# A minibinder for a TIGR02301 family protein

The target was a TIGR02301 family protein from Sphingomonadales.

Target sequence: MTKARIIATAMLALAAAAPGAPASAQLFLYDPQIPSGPMTPDDPLVGIPLPGATPAEAQAGMIWNLRSGLNVAALQCQFSPYLRAVDNYNAVLGQHSGELNRAYQTLEGYFRRTAGAQGPRRFDDYSTRTYNGFSTLNAQLGFCQAAARIAKDALTRRQGEFHTLATERLRELRGSLTPFYDSYAFMRMPVRLAPIQLDPPDCSRLRGRERRECQRGG

Starting binder sequence: PSRRSDGRPITPDDVSDIFIDFLPIYQQHDDKGAFLAKAKALLAANGIDDPEAIAILEEDFAPEEPGQEIPPEELVETLHEVFDVLAGR

Co-folded model of the target and the binder:
């Protein structure tokens, strides 16, 4: 068995000497790696600090930050229906509602414990600043890509396991906000309403996409 | 919707996954020939040989001259049309 594996590896290595890497390998060479790996709840990269948080309160902060990032993506990443940004986020809220509600209640308790009568105002400020930390003036393809993948991963997790996703992937979501993912042309594509046409169009002199759109009536 | 080369149907989740994988090539600013090769290879890597999707890519991105550049807006619009075909829209 060991000798057969060595022979097969050598034969594959000879085949790999052929010109041209596989197309999927070439595409990944142009997709720089977003920093990833597990993040502890007390990591300062989680978000706005929660001084004096218990372990449970720090975990709730981590859950809240992941959910907040996915919420911002659902708002900002609607330029293509194929991202399914809104549909997947709404499904995440439904599937993990118990854990998300408990994280909210835990953070509410943290702010009540640490800020007394100002607790509700402090939590509202924390929440607003958390959302603003994910929101940018420019929608970024890297963020939308990471958020779309993470939302789909969340739908594969059992109820009660959303915190594991936060541990594993919040670093990736934060890292996706870096500027190396930048294509403003895709995010600025105009929404067009078709004008009412009184006569059938002449499509015969158009080429490419314009001809195809004309032939479809639009 | 399109079918994979093995005959399995392409689900809405499959279309979404493939679209997400296309996002990095928008940032590469390739010429037409280089982009066409990458796009066809990505479809093939996902088991997609839909002739209408491939015809759209070839019509828009087969270069008339070597190194012919693509306006970024044309990349996005053509790829959405390809994905509409894959989704059966």
């Amino acid at each position: 068995m060991t000798k057969a594996r060595i022979i097969a590896t050598a034969m594959l290595a000879l085949a790999a000497a052929a010109p041209g890497a596989p197309a999927s390998a070439q595409l990944f060479l142009y997709d720089p790696q977003i920093p990833s790996g597990p993040m502890t709840p007390d990591d300062p990269l989680v978000g706005i600090p929660l001084p004096g948080a218990t372990p449970a309160e720090a975990q709730a902060g981590m859950i809240w930050n992941l959910r907040s990032g996915l919420n911002v993506a659902a708002l900002q990443c609607q330029f293509s229906p194929y991202l399914r940004a809104v549909d997947n986020y709404n499904a995440v809220l439904g599937q993990h509602s118990g854990e998300l509600n408990r994280a909210y209640q835990t953070l509410e308790g943290y702010f009540r414990r640490t800020a007394g009568a100002q607790g509700p105002r402090r939590f509202d400020d924390y929440s607003t600043r958390t959302y603003n930390g994910f929101s940018t003036l420019n929608a970024q393809l890297g963020f939308c890509q990471a958020a779309a993948r993470i939302a789909k991963d969340a739908l594969t997790r059992r109820q009660g396991e959303f915190h594991t996703l936060a541990t594993e992937r919040l670093r990736e979501l934060r890292g996706s906000l870096t500027p190396f993912y930048d294509s403003y042309a895709f995010m600025r594509m105009p929404v067009r309403l078709a004008p009412i046409q009184l006569d059938p169009p002449d499509c015969s002199r158009l080429r490419g996409r314009e001809r195809r759109e004309c032939q479809r009536g639009g | 919707p399109s079918r994979r080369s093995d005959g399995r149907p392409i689900t809405p989740d499959d279309v979404s996954d493939i679209f997400i994988d296309f996002l990095p090539i928008y940032q590469q600013h390739d010429d037409k020939g280089a982009f066409l090769a990458k796009a066809k290879a990505l479809l093939a890597a996902n088991g997609i040989d839909d002739p209408e999707a491939i015809a759209i890519l070839e019509e828009d991105f087969a270069p008339e001259e070597p190194g012919q550049e693509i306006p970024p807006e044309e990349l996005v619009e053509t790829l959405h049309e390809v994905f509409d075909v894959l989704a059966g829209r």

Nothing was measured in the laboratory: every structure and outcome here is a computational prediction.

## 1. D30P

With D30P, in a binder loop, the design ranked higher than the start, and the mutation was carried forward. Neither aspartate nor proline made a lasting contact with the target. Elsewhere, binder P72 came to rest against target A185, while the backbone of binder I20 lost a hydrogen bond to target Q145. Proline restricts the backbone, so it may have helped indirectly by steadying the loop.

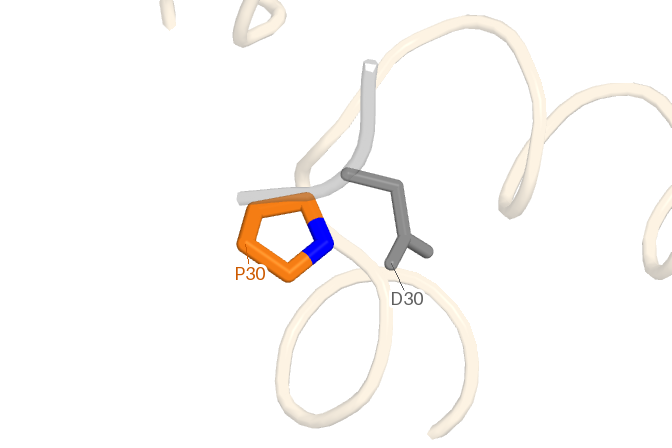
D30P, with the old side chain in gray and the new in orange; target residues, blue in the close-ups, are too distant to appear here. Only one of the repeated predictions is pictured each time, with dashes for its possible hydrogen bonds; the description keeps to bonds found in a majority of the models.

## 2. F83W

F83W, in helix 4, made the modelled interface deteriorate sharply and was discarded. Phenylalanine had lain against target Y82 while its backbone formed a hydrogen bond with that residue. Tryptophan kept the packing but lost the bond, suggesting that the larger ring could not sit there without disturbing the fit around the tyrosine.

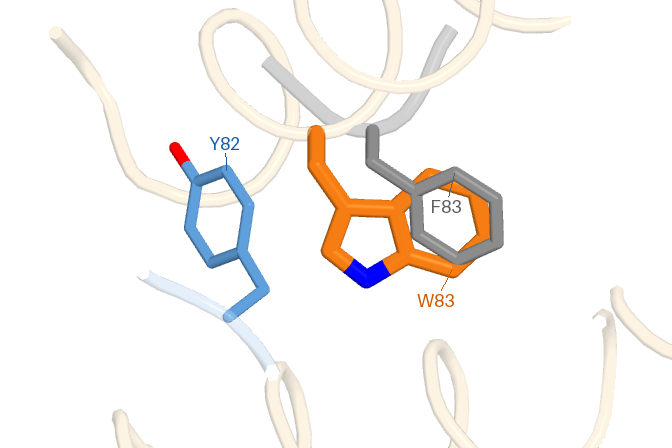
F83W beside target Y82.

## 3. P12E

The helix 1 mutation P12E left the ranking about the same and was not kept. Proline had only grazed target R84, whereas glutamate formed a salt bridge with it, and binder S16 and I20 gained contacts with target K152. A charge pair must compete with water, which may explain why this one brought no net benefit.

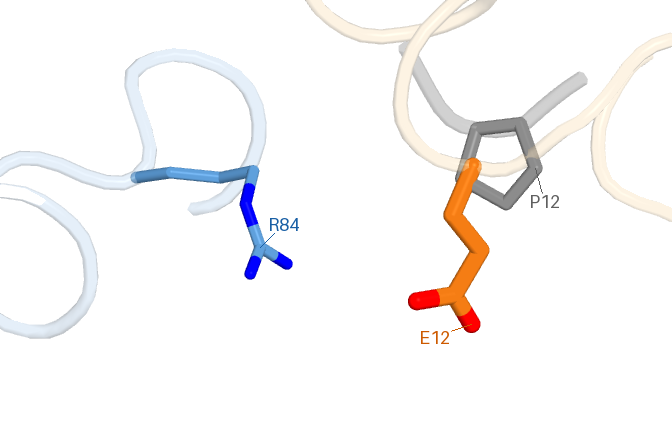
P12E beside target R84.

## 4. Q27L + Q28H

The modelled interface improved with Q27L + Q28H, and both helix 1 mutations joined D30P in the best design so far. At position 27, leucine kept glutamine's contact with target L141 and also reached target Y181. At position 28, glutamine had touched target D31, while histidine lay against target F180. A nonpolar side chain and a flat ring plausibly suited these hydrophobic and aromatic partners, but the gain cannot be assigned to either mutation alone.

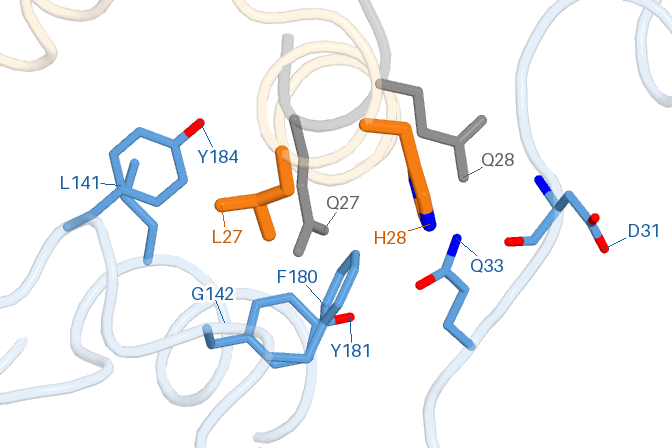
Q27L + Q28H among target residues including D31, L141, F180 and Y181.

## 5. I25V + F83D

The design carrying I25V + F83D ranked far lower and was dropped. Beforehand, I25 in binder helix 1 had no consistent target partner, while binder F83 held target Y82 through packing and a backbone hydrogen bond. Afterwards, the binder could not be placed reliably, so no new contacts could be read. Exchanging an aromatic ring for a small, charged group is the likelier cause, although a contribution from I25V cannot be excluded.

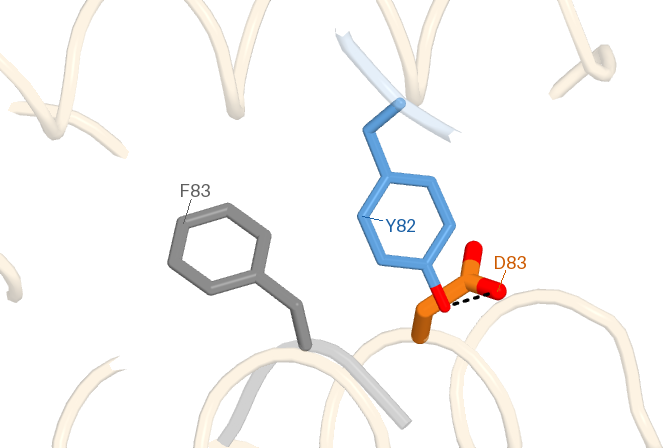
F83D with target Y82.

## 6. D17Y

D17Y, in helix 1, was expected to bind about as strongly as the best design so far, and aspartate stayed. Its salt bridge with target K152 gave way to tyrosine packing against the same residue. Lysine offers a hydrocarbon stem as well as a charged tip, so one kind of contact may have compensated for the other.

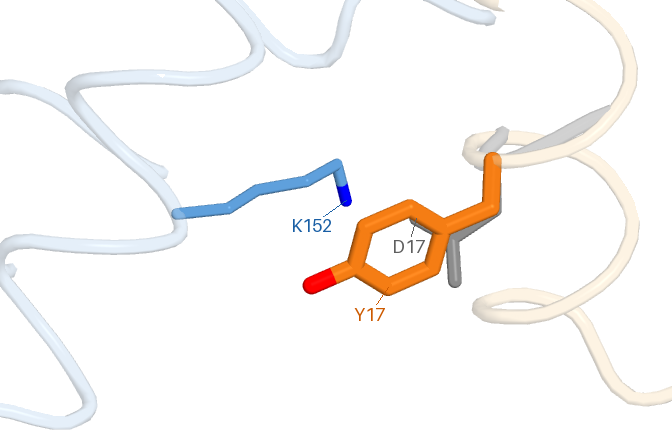
D17Y beside target K152, with the old binder superimposed on the new pose.

## 7. S16I

A weaker binder was predicted for S16I, in helix 1, which was set aside. Serine had formed hydrogen bonds to target K152 and the backbone of target Y82, besides touching target R84. Isoleucine packed against Y82 and R84 but, lacking a hydroxyl, made neither bond. The salt bridge from binder D13 to target R84 also disappeared. This site appears to suit a small polar group better than a branched hydrocarbon.

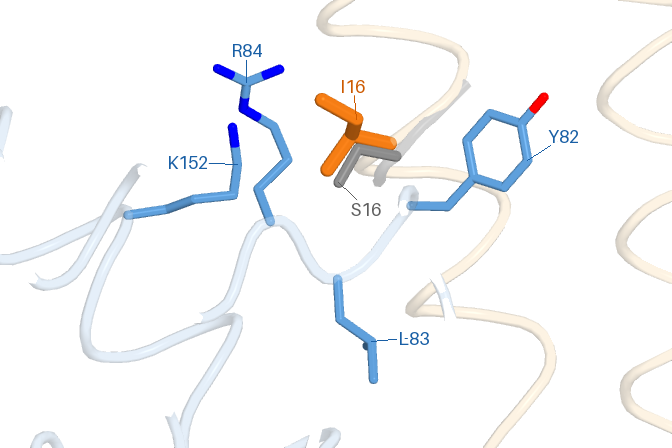
S16I with target Y82, L83, R84 and K152.

## 8. I25Y

The modelled interface deteriorated greatly with I25Y, and isoleucine was retained. Neither residue at this helix 1 position held a steady contact with the target. Elsewhere, binder H80 lost its packing against target Y82, and the backbone of binder I20 gained a hydrogen bond to target Q145. These small shifts do not explain so large a fall, though the bulkier ring may have been hard to accommodate.

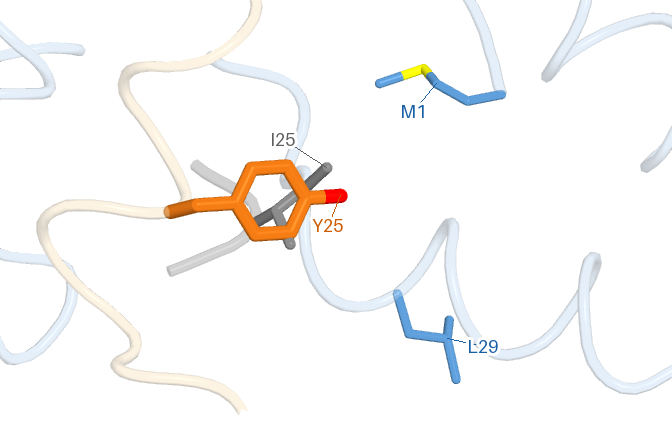
I25Y with target M1 and L29.

## 9. K38L + P72M

Together, K38L + P72M ranked lower than the best design so far, and neither was kept. In helix 2, lysine had lacked a regular partner, whereas leucine touched target F28. In helix 4, proline had just brushed target Y184, whereas methionine reached target L141. The binder also shifted on the target, so the new hydrophobic contacts may have come at the expense of the overall fit. The effects of the two mutations could not be separated.

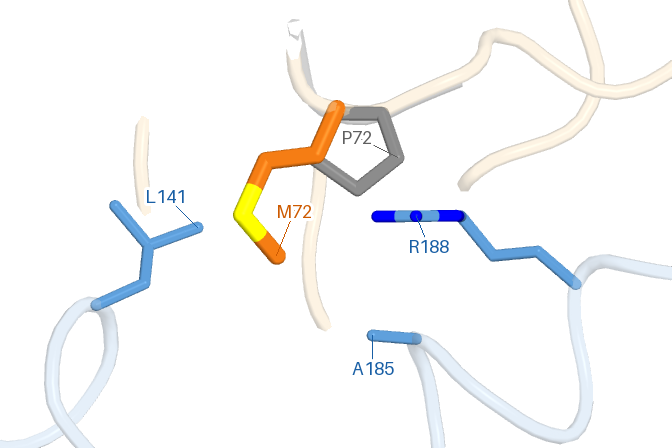
P72M with target L141, A185 and R188, with the old binder overlaid on the new pose.

## 10. I20N

I20N, in helix 1, was expected to give a weaker binder and was rejected. Isoleucine had spanned target Q145, A148, R149 and K152. Asparagine touched target L83, Q145 and R149, and made two hydrogen bonds, one to the backbone of Q145 and one from its own backbone to R149. It no longer covered A148 or K152. The new bonds apparently did not repay the loss of nonpolar packing and the cost of taking an amide out of water.

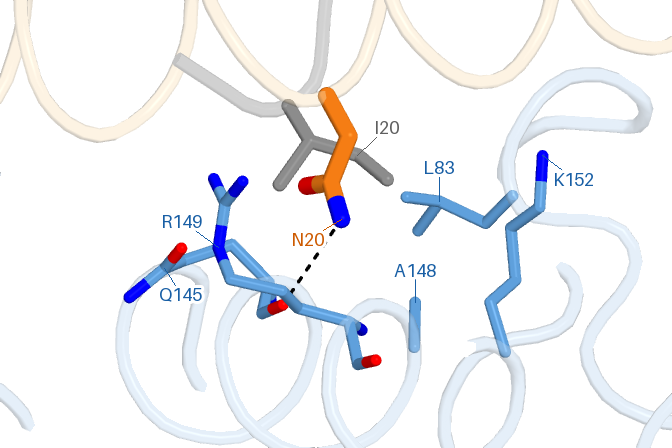
I20N among target L83, Q145, A148, R149 and K152.

## 11. L42I

The ranking fell with L42I, in helix 2, so leucine remained. Neither side chain engaged the target consistently, yet binder I20 lost contact with target Q145, and binder L27 with target Y181. Isoleucine branches closer to the backbone than leucine, and it may have altered the binder's internal packing enough to change how helix 1 was presented.

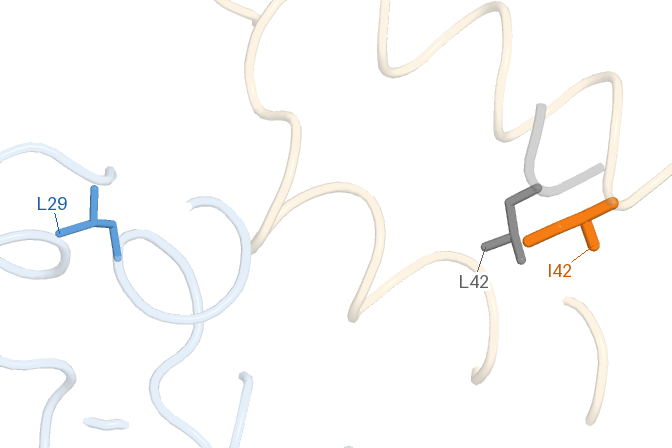
L42I with target L29.

## 12. L23F

L23F, in helix 1, made little difference to the ranking and was not adopted. Leucine had rested against target Q145, and phenylalanine kept that contact while adding target L141. Meanwhile, binder D13 lost its salt bridge to target R84. There seemed to be room for an aromatic ring here, but no net reward for it.

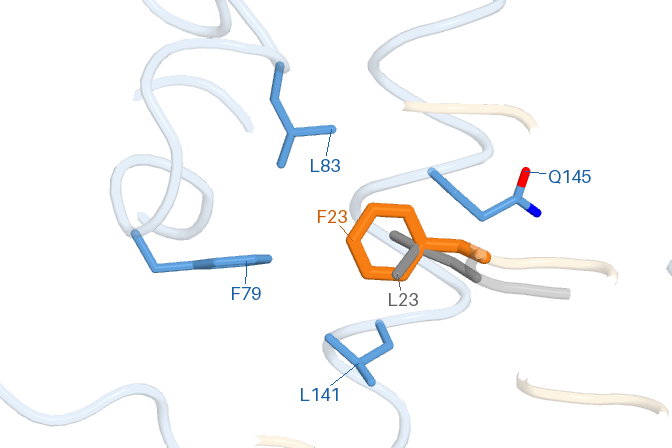
L23F with target F79, L83, L141 and Q145.

## 13. L23Y

L23Y was predicted to make a much weaker binder and was discarded. Where leucine had touched only target Q145, tyrosine also reached target L83 and L141, while binder L27 lost its contact with L141. Because phenylalanine had been tolerated, the ring alone was unlikely to be responsible. The added hydroxyl may have been crowded among nonpolar side chains without a hydrogen-bonding partner.

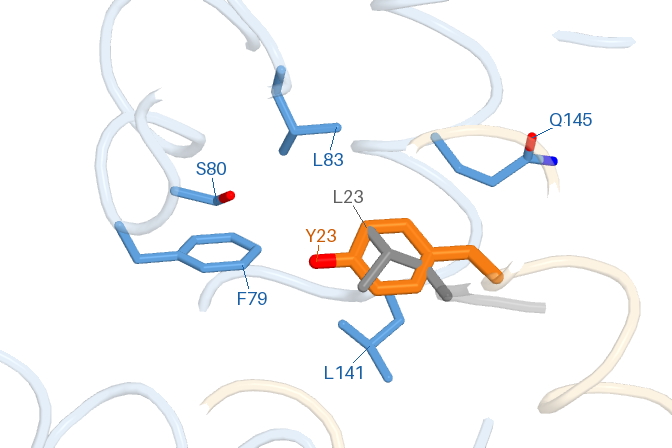
L23Y with target F79, S80, L83, L141 and Q145.

## 14. I20L

With I20L the modelled interface deteriorated, and isoleucine again stayed. Both isomers lay against target Q145, A148, R149 and K152, so the contacts do not account for the difference. Taken with I20N, the result suggests that this helix 1 position depended on the particular shape of isoleucine, and that hydrophobicity alone was not enough.

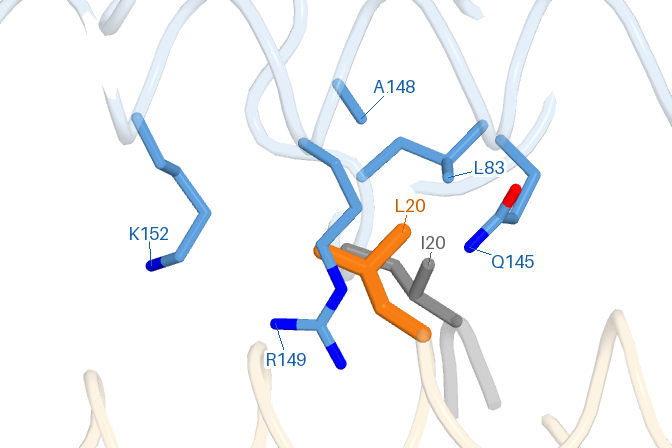
I20L among target L83, Q145, A148, R149 and K152.

## 15. A45W

A45W, in helix 2, ranked higher and became part of the best design so far. Alanine had made no lasting target contact, and tryptophan only skimmed target F28. Elsewhere, binder H28 gained packing against target P32. The large ring may have helped settle this N-terminal stretch of the target against the binder, since its own light contact seems too little to explain the gain.

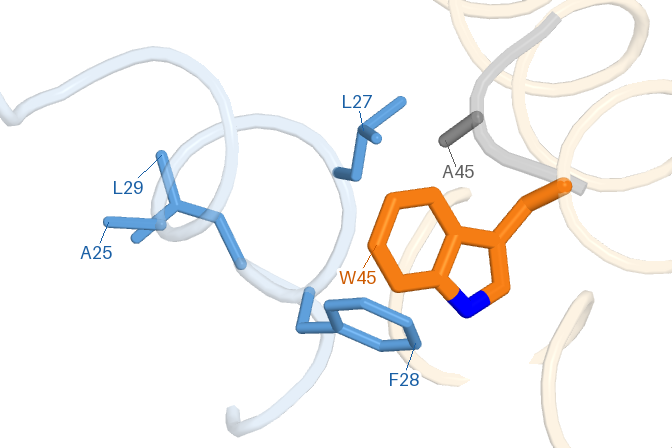
A45W with target A25, L27, F28 and L29.

## 16. H28Y

The design with H28Y, in helix 1, ranked lower, and histidine was kept. Histidine had lain along target Y30, D31, P32 and Q33, with a hydrogen bond to the backbone of D31. Tyrosine lost the Y30 contact and bonded to the backbone of Q33 instead. The more compact histidine probably matched this target loop better, and contacts gained elsewhere, including a salt bridge from binder D13 to target K152, did not make up the difference.

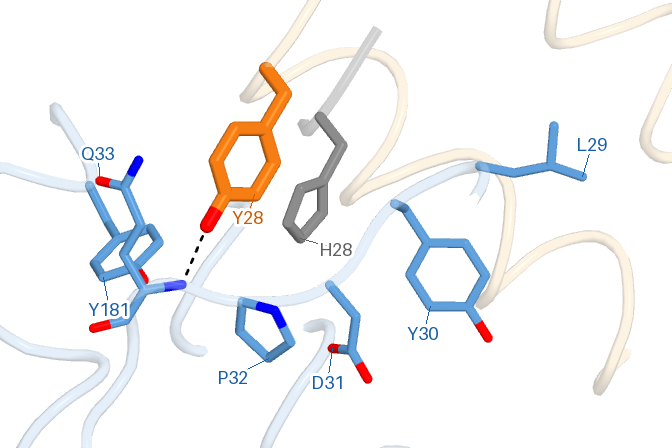
H28Y with target residues including Y30, D31, P32 and Q33.

## 17. V15M

Predicted binding was essentially unchanged by V15M, in helix 1, which was not carried forward. Valine and methionine both packed against target Y82, while a few contacts elsewhere came and went. Either nonpolar side chain seemed able to serve the tyrosine, with no advantage from extra length.

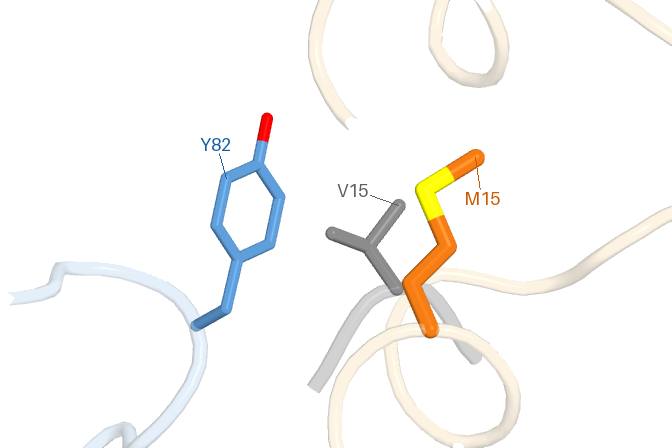
V15M beside target Y82.

## 18. E59S

E59S, in helix 3, ranked about level with the best design so far, and glutamate stayed. It had touched target G208 and formed salt bridges with target R211 and R212, whereas serine had no steady partner. Binder E81 also lost its salt bridge to target R216. These charge pairs apparently contributed little, perhaps because they were exposed to water and other acidic binder residues still faced the arginine-rich patch.

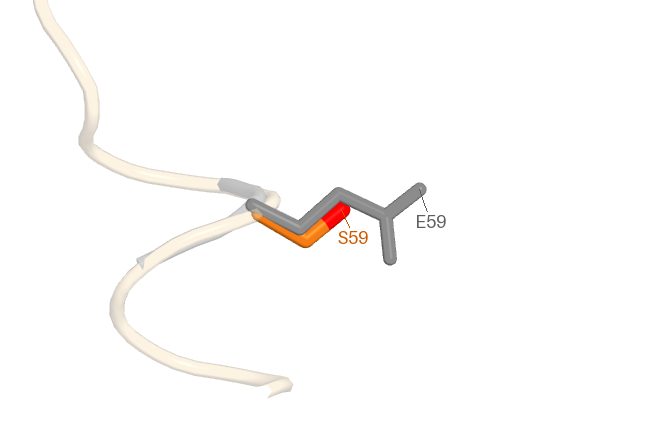
E59S, with the old binder superimposed on the new pose and no target residue near enough to be drawn.

## The final design and what the target favors

The best design overall was design 15, carrying Q27L + Q28H + D30P + A45W. It ranked far higher than the start, and its interface was predicted with confidence.

Final binder sequence: PSRRSDGRPITPDDVSDIFIDFLPIYLHHPDKGAFLAKAKALLAWNGIDDPEAIAILEEDFAPEEPGQEIPPEELVETLHEVFDVLAGR

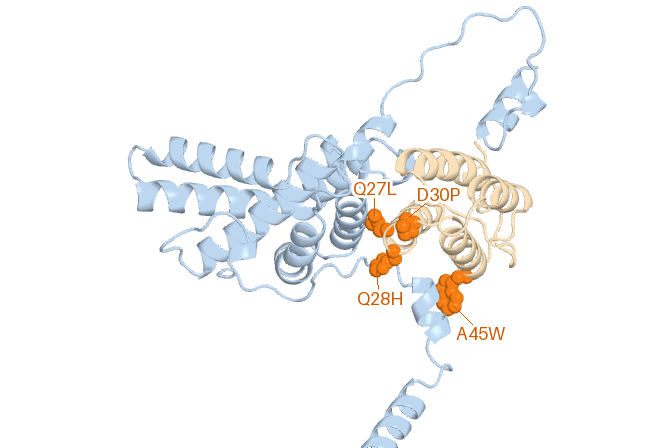
The whole final complex, with the target in pale blue, the binder in pale orange and the side chains that differ from the start as orange spheres.

The predictions favored a binder that surrounded target Y82 from helices 1 and 4, using residues that included V15, S16, F19, H80, F83 and D84. Here they preferred a small hydrogen-bonding serine at position 16 and phenylalanine at 83, while position 15 accepted valine or methionine. Further along helix 1, they favored isoleucine at 20 against the target helix bearing A148 and R149, and leucine or phenylalanine at 23. Binder L27 and H28 were favored as a pair, with leucine on target L141 and Y181 and histidine finally lying along the target loop from Y30 to Q33. Proline at binder position 30 and tryptophan at 45 helped with little or no direct contact.

Acidic binder residues faced the target's basic ones: D13 and D17 met target R84 and K152, while E59, D60, E64, E77 and E81 met the target arginines from R207 to R216. Removing a salt bridge at position 17 or 59, or adding one at 12, hardly mattered, although the acidic group as a whole was never tested.

The predictions argued most strongly against tryptophan at binder position 83, tyrosine at 23 or 25, and the pair I25V + F83D. They also disfavored isoleucine at 16 or 42, asparagine or leucine at 20, tyrosine in place of histidine at 28, and K38L + P72M. Against this target, a side chain that matched its site in shape and polarity appeared to count for more than one that simply added contacts.